# Designing a minibinder against a DUF2487 family protein

The target is a DUF2487 family protein: MKWTKQDLQQYVQAKEYIDTIILPLIPFHFLTDSSLEKDAFQREVLSVFIRELEKEITGRVMLCPDYNYLKSADKKTEVVRINSWVENIRSQPFDHFFFITADSGWKKFDQAMQGTLIWNPHIVTESMQAREKQSVVHSQVQQVGELIRSYWQDDK

The starting minibinder: MKENLIEQALQAIVSVNLNPNDQVAIDVADEFDKLLEVLADAKKASDYKKALKIIEKILKIAKKGDSELAKKIKKTSKKLIKDAKKAIKEHQ

The two are predicted to dock like this:
């Protein structure tokens, strides 16, 4: 499910079955001209990955709106803010919180986050052919989907 | 060859994701990110030489730990080194 009018009508009737939050951590910046195009492309790839992941693991998942952050932001400060989002969302009966990122810089803050960080690295490049891009995204979706399912199997 | 290197790196990243409290997981994450960036566009021997240097750094980090994750990253890094050296020879 996604945070849309249509899906939220169904969510209200199905709260017992939708127990998992996905919160995408999505960077942007206006730092250097030479990196803008490349980093915007990587953000677009991450958005496609998140959309395909929700389709792969549908049935238990609410995909939240993106948590947009500045690439230069102090991640210590962002953790405090992300945790306040989690505290608010916990007013509903969610058992699992997954933070999806392509930024390895989040890894050292994993223990401070009120959920599970999943790092999905950037692999897709502009120079790849369309079939190759799709194949890489599909492979990453399968691997992260299996990782999330392993956390569900351990729910006790 | 390139696909094989990427697949092994991605499998190691699954283990990194499963071990959030392990200092080796924290220390290798940036290096695996750099490795995948190099491998994604690798075309010639010099690209695989850059990859090999990064893999050797990952191995050095893993050798400083004694956890099950550290052992797994060590084993994966040794296999990656072998396959990267093979890729260098194939592109010369």
């Amino acid at each position: 499910m996604k945070w849309t009018k249509q899906d939220l009508q169904q969510y209200v009737q199905a709260k017992e079955y939708i127990d998992t939050i996905i919160l995408p951590l999505i960077p942007f910046h206006f730092l250097t001209d030479s990196s803008l195009e490349k980093d915007a492309f990587q953000r677009e790839v991450l958005s496609v990955f998140i959309r395909e992941l929700e389709k792969e693991i549908t049935g238990r998942v609410m995909l939240c709106p993106d948590y947009n952050y500045l690439k230069s932001a102090d991640k210590k400060t962002e953790v405090v803010r992300i945790n306040s989002w989690v505290e608010n969302i916990r007013s509903q009966p969610f058992d699992h919180f997954f933070f999806i990122t392509a930024d390895s810089g989040w890894k050292k803050f994993d223990q401070a986050m009120q959920g599970t960080l999943i790092w999905n690295p950037h692999i897709v490049t502009e120079s790849m052919q369309a079939r190759e891009k799709q194949s890489v995204v599909h492979s990453q979706v399968q691997q992260v989907g299996e990782l999330i399912r392993s956390y569900w199997q351990d729910d006790k | 060859m390139k696909e094989n290197l990427i697949e092994q790196a991605l499998q190691a990243i699954v283990s990194v994701n499963l071990n959030p409290n392990d200092q080796v997981a924290i220390d290798v994450a940036d290096e695996f990110d750099k490795l995948l960036e190099v491998l994604a566009d690798a075309k010639k021997a010099s690209d695989y030489k850059k990859a090999l240097k990064i893999i050797e750094k990952i191995l050095k980090i893993a050798k400083k730990g004694d956890s099950e994750l550290a052992k797994k990253i060590k084993k994966t890094s040794k296999k990656l080194i072998k396959d990267a050296k093979k890729a260098i020879k194939e592109h010369q």

All structures here are computed, and each variant's effect is inferred from how a prediction rates its interface, not from measurement.

## The faces of helices 1 and 2

I6S/A29I/D41S is a poorer predicted binder than the starting design, our initial template. There, the binder's A29 sits against target K107 and W119, D41 hydrogen-bonds to target T125 and S127, and I6 grazes target I123. The variant has no reliable pose, but isoleucine may crowd the space alanine occupies.

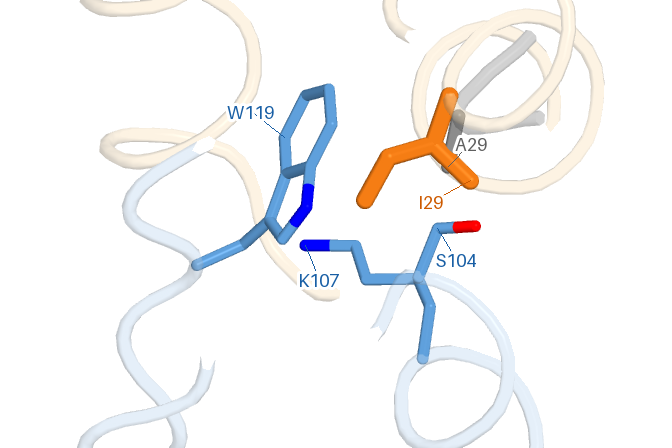
A29I near target S104, K107 and W119, with the old side chain gray, the new one orange and target residues blue. Here and below, any dashes link polar atoms that lie close in one sampled model; the discussion ignores those that don't recur across predictions.

With I13L/V16A/L18F, the modelled interface deteriorates sharply. In the template, binder I13 rests on target W119 and P121, V16 brushes target K107 and W119, and L18 meets target L147. Reshaping these helix 1 side chains may spoil a close hydrophobic fit, though the placement is too uncertain to tell.

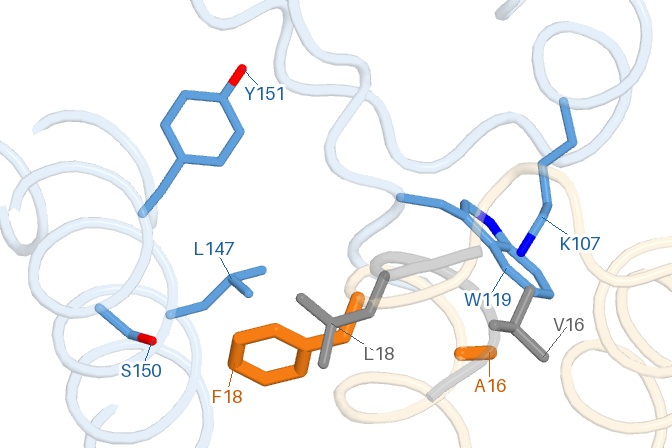
L18F and V16A with target K107, W119, L147, S150 and Y151.

L10F/P20Q/F32W makes a poorer predicted binder, with no dependable pose. Binder L10 and F32 originally lie against target I123 and W119 respectively, while P20 skims target K107, D110 and Q111. Two side chains grow and a loop loses its rigid proline, so no single cause stands out.

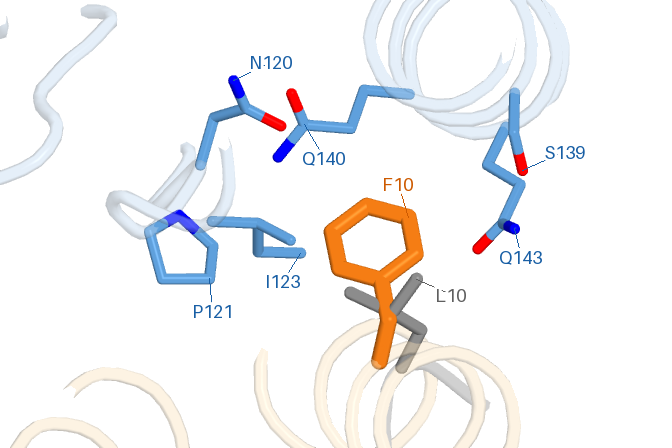
L10F among target N120, P121, I123, S139, Q140 and Q143.

The modelled interface deteriorates with L10A/D33N/A40S, which cannot be placed confidently. Alanine would give up much of binder L10's contact with target I123, and asparagine removes the charge from binder D33, beside target W119. Binder A40 only grazes the target to begin with.

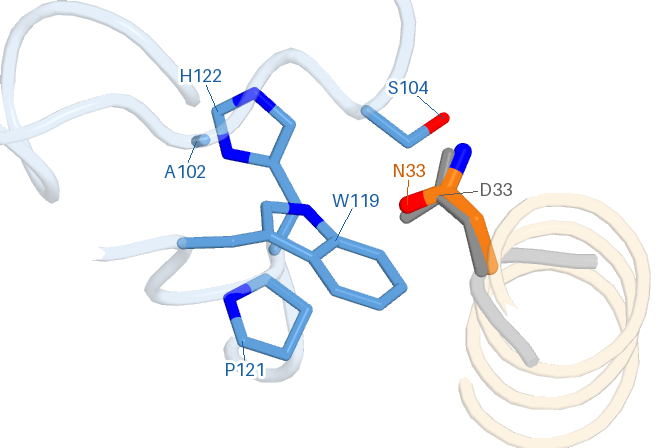
D33N with target A102, S104, W119, P121 and H122.

## Helix 2 and its neighbours

D30E/K64N/H91Q leaves the modelled interface about level. Binder D30 hydrogen-bonds to target S104; the longer E30 hardly reaches that serine, but binder D33 picks up the bond, perhaps compensating. Binder L10 also gains contact with target Q143. The other substitutions, in helices 3 and 4, make no lasting target contact.

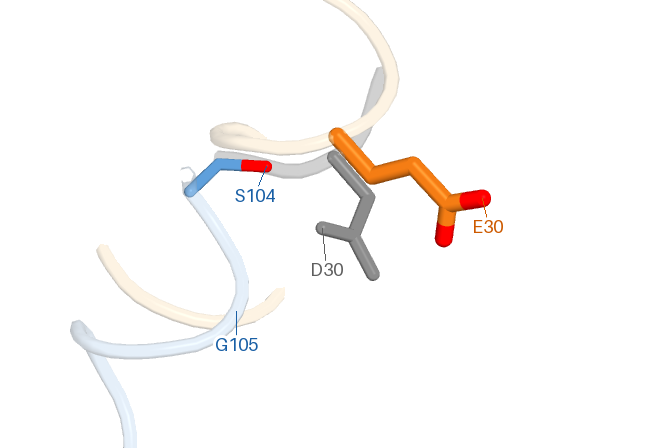
D30E beside target S104 and G105.

V16E/D30S/L36V is a much poorer predicted binder and finds no trustworthy pose. It puts a charge at binder position 16, close to target W119, and shortens binder L36, which leans on target P121. Either could disturb nonpolar packing, and D30S also alters the partner of target S104.

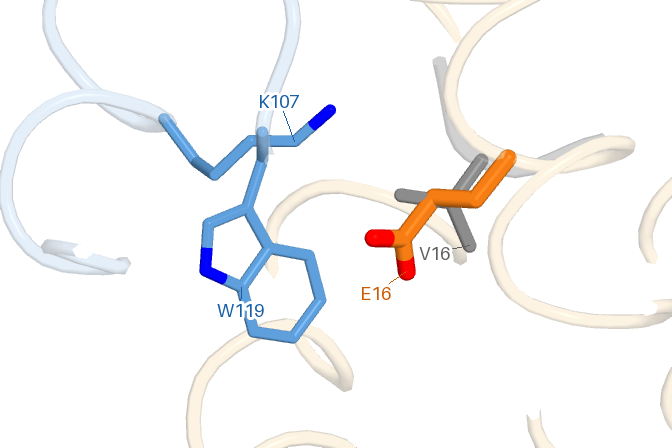
V16E next to target K107 and W119.

For I26E/E37T, predicted binding is essentially unchanged. Binder E26 lies against target K108 as isoleucine did, and an acid plausibly suits a lysine neighbour. Binder T37 gives up the salt bridge to target K38, while binder N17 and L36 gain contacts with target I118 and I123 respectively. That salt bridge appears dispensable here.

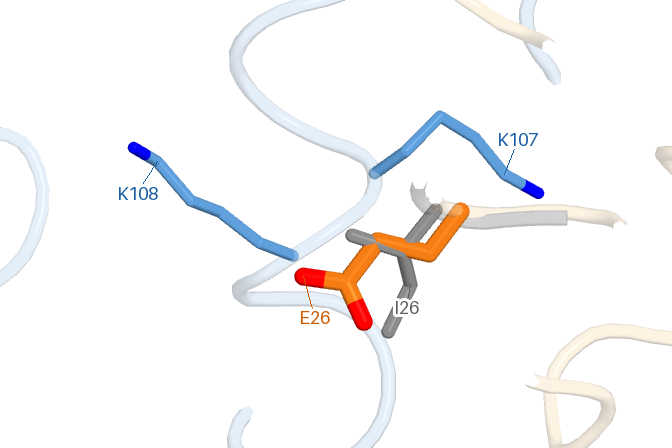
I26E alongside target K107 and K108.

L18F/I26Q causes a steep deterioration in the modelled interface, leaving the pose unresolved. The original binder residues contact target L147 and K108 respectively. Since position 26 tolerates glutamate and both L18F variants fare badly, suspicion falls on an aromatic ring too bulky for the spot beside L147.

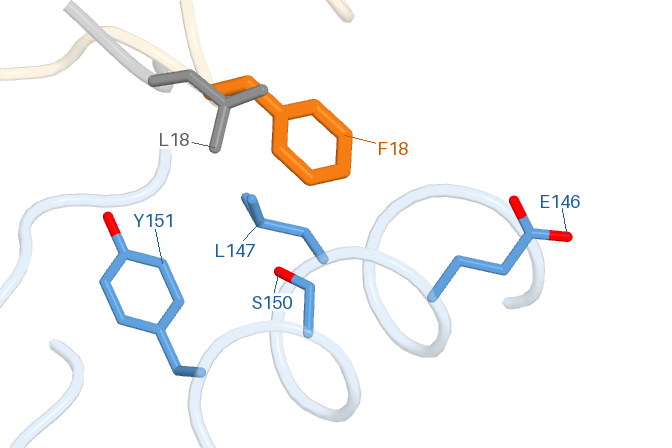
L18F with target E146, L147, S150 and Y151.

I6Q/A29K/E37Q is a far poorer predicted binder, with no credible placement. Binder I6's light touch on target I123 and E37's salt bridge to target K38 are both at stake. The likelier problem is lysine at binder position 29, bringing bulk and like charge toward target K107. As with A29I, a small residue may simply fit better.

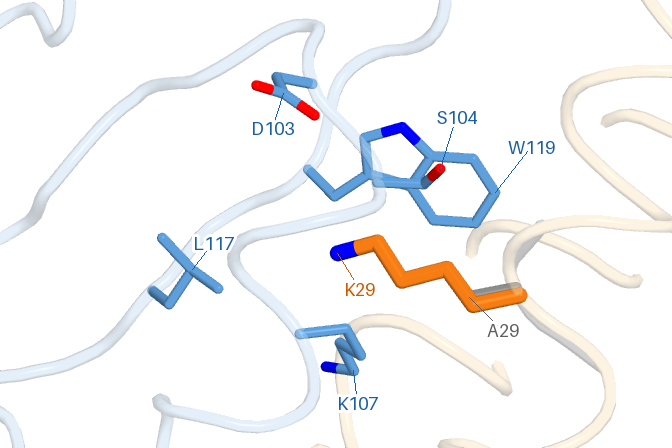
A29K, laid onto the earlier design's pose, with target D103, S104, K107, L117 and W119.

D30E/I58L is a better predicted binder and becomes the template. Again, binder E30 loosens its hold on target S104 and binder D33 takes over the hydrogen bond, while binder N17 gains packing against target I118. L58, in binder helix 3, has no stable target contact. D30E also appeared in a neutral variant, so it cannot take the credit alone; I58L might act through the binder's fold.

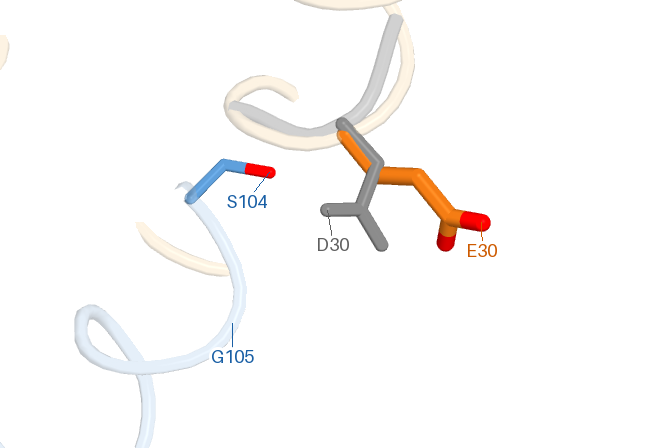
D30E near target S104 and G105.

## Helix 1 and the supporting scaffold

E7K/S46T/G65Q makes little difference to the modelled interface, and the template stays. None of these binder positions holds a steady target contact before or after. Elsewhere, binder V16 settles onto target W119, and D33 loses its packing against target S104.

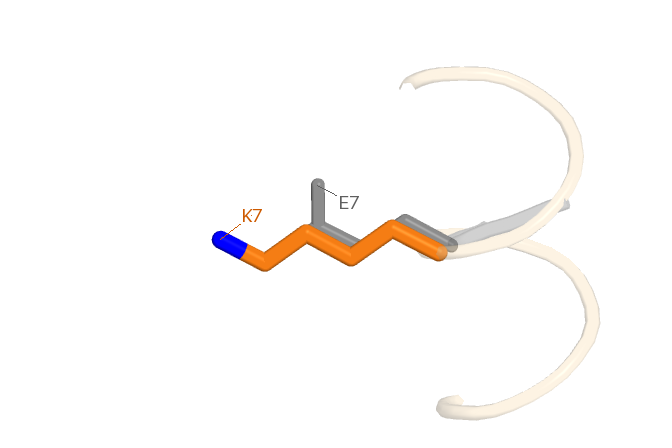
E7K, with no target residue close enough to draw.

With Q11R/N17K, the modelled interface deteriorates badly and the pose becomes uncertain. Binder Q11 only brushes target Q143, but N17 nestles against target I118 and L147 and hydrogen-bonds to target Y151 and the backbone of target W119. A long, charged lysine probably cannot reproduce the short amide's fit against that strand.

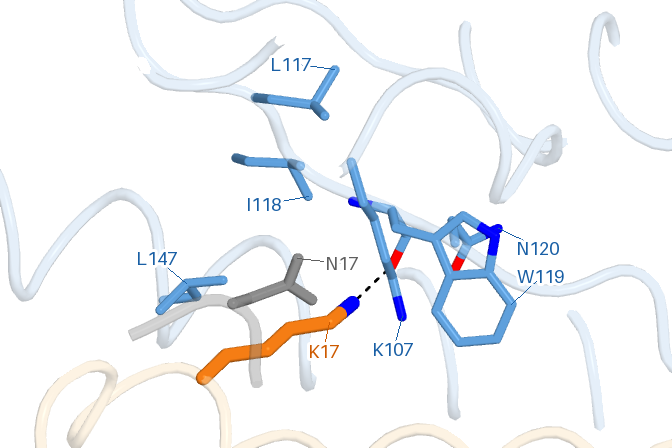
N17K among target K107, L117, I118, W119, N120 and L147.

I26R/D33M is likewise a much poorer predicted binder, lacking a reliable pose. Arginine at binder position 26 would set a positive charge against target K108. Methionine cannot replace binder D33's side-chain hydrogen bond to target S104, even if it could still pack against target W119. Either might explain the loss.

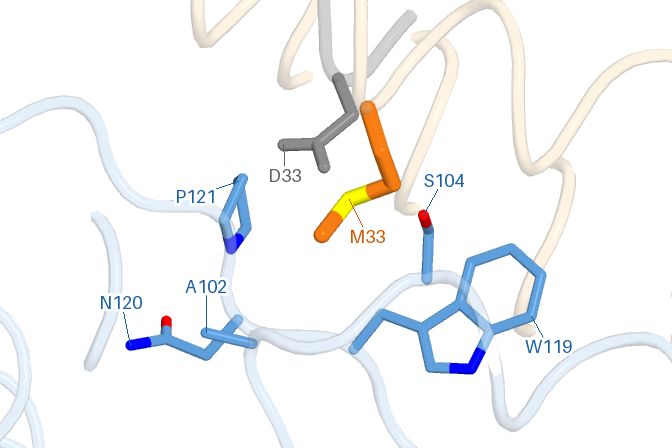
D33M with target A102, S104, W119, N120 and P121.

A12V/L18T/K78R improves the modelled interface greatly and becomes the template. Binder V12 reaches target W119, where alanine made no steady contact, while the smaller T18 eases away from target L147. R78 stays out of the interface. Binder I6 gains target M128 and V136, and A9 gains target I123; meanwhile, binder I13 loses W119 and D41 leaves target T125. Helix 1 seems to reseat, perhaps helped by more bulk at position 12 and less at 18.

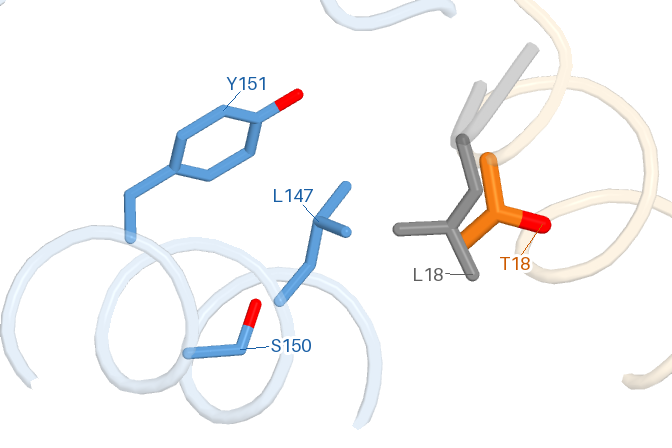
L18T near target L147, S150 and Y151.

K2M/L10F/H91Q is a better predicted binder, and its substitutions are kept. Binder F10 retains leucine's contacts with target I123, S139 and Q140 and adds a hydrogen bond from its backbone to target Q143. Binder I13 regains target W119 and adds I123 and Q143. Binder M2 drops lysine's contact with target M128, I6 leaves M128 and I123, and Q91 remains uninvolved. L10F appeared earlier in a poorer variant, so its value may depend on the reseated helix or its accompanying substitutions.

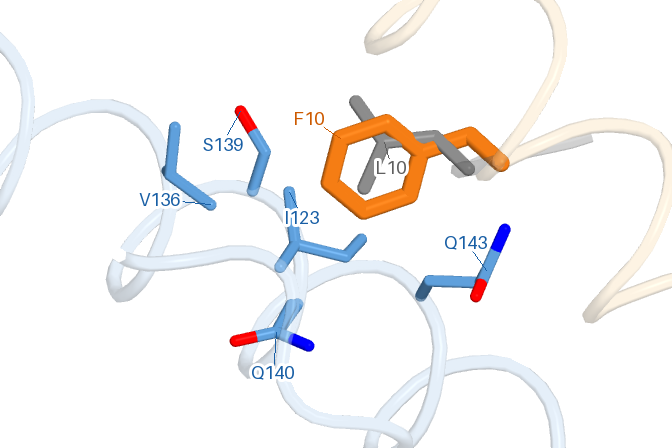
L10F with target I123, V136, S139, Q140 and Q143.

## What the target wants

The best design carries K2M/L10F/A12V/L18T/D30E/I58L/K78R/H91Q and is a far better predicted binder than the start, with a confidently modelled interface: MMENLIEQAFQVIVSVNTNPNDQVAIDVAEEFDKLLEVLADAKKASDYKKALKIIEKLLKIAKKGDSELAKKIKKTSRKLIKDAKKAIKEQQ

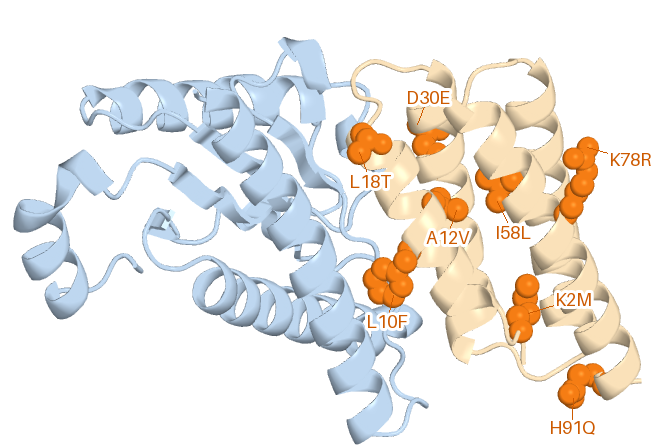
The whole final complex, with the target pale blue, the binder pale orange and side chains that differ from the start as orange spheres.

The predictions favor a hydrophobic cradle for target W119, built from binder V12, I13, V16, A29 and F32. The nonpolar surface continues with binder I13 and L36 on target P121, and A9, F10 and I13 on target I123.

They also favor short polar side chains at two binder sites: N17, bonding to the backbone of target W119, and D33, bonding to target S104 and W119. Binder position 18 appears to suit a modest residue such as threonine, and position 29 a small one. Position 26 accepts isoleucine or glutamate beside target K108.

The substitutions to avoid are those seen only in poorer predicted binders, notably an aromatic ring at binder position 18, an acid at 16, positive charge at 17, 26 or 29, and loss of the aspartate at 33. Because substitutions always came in groups, each of these preferences remains an inference.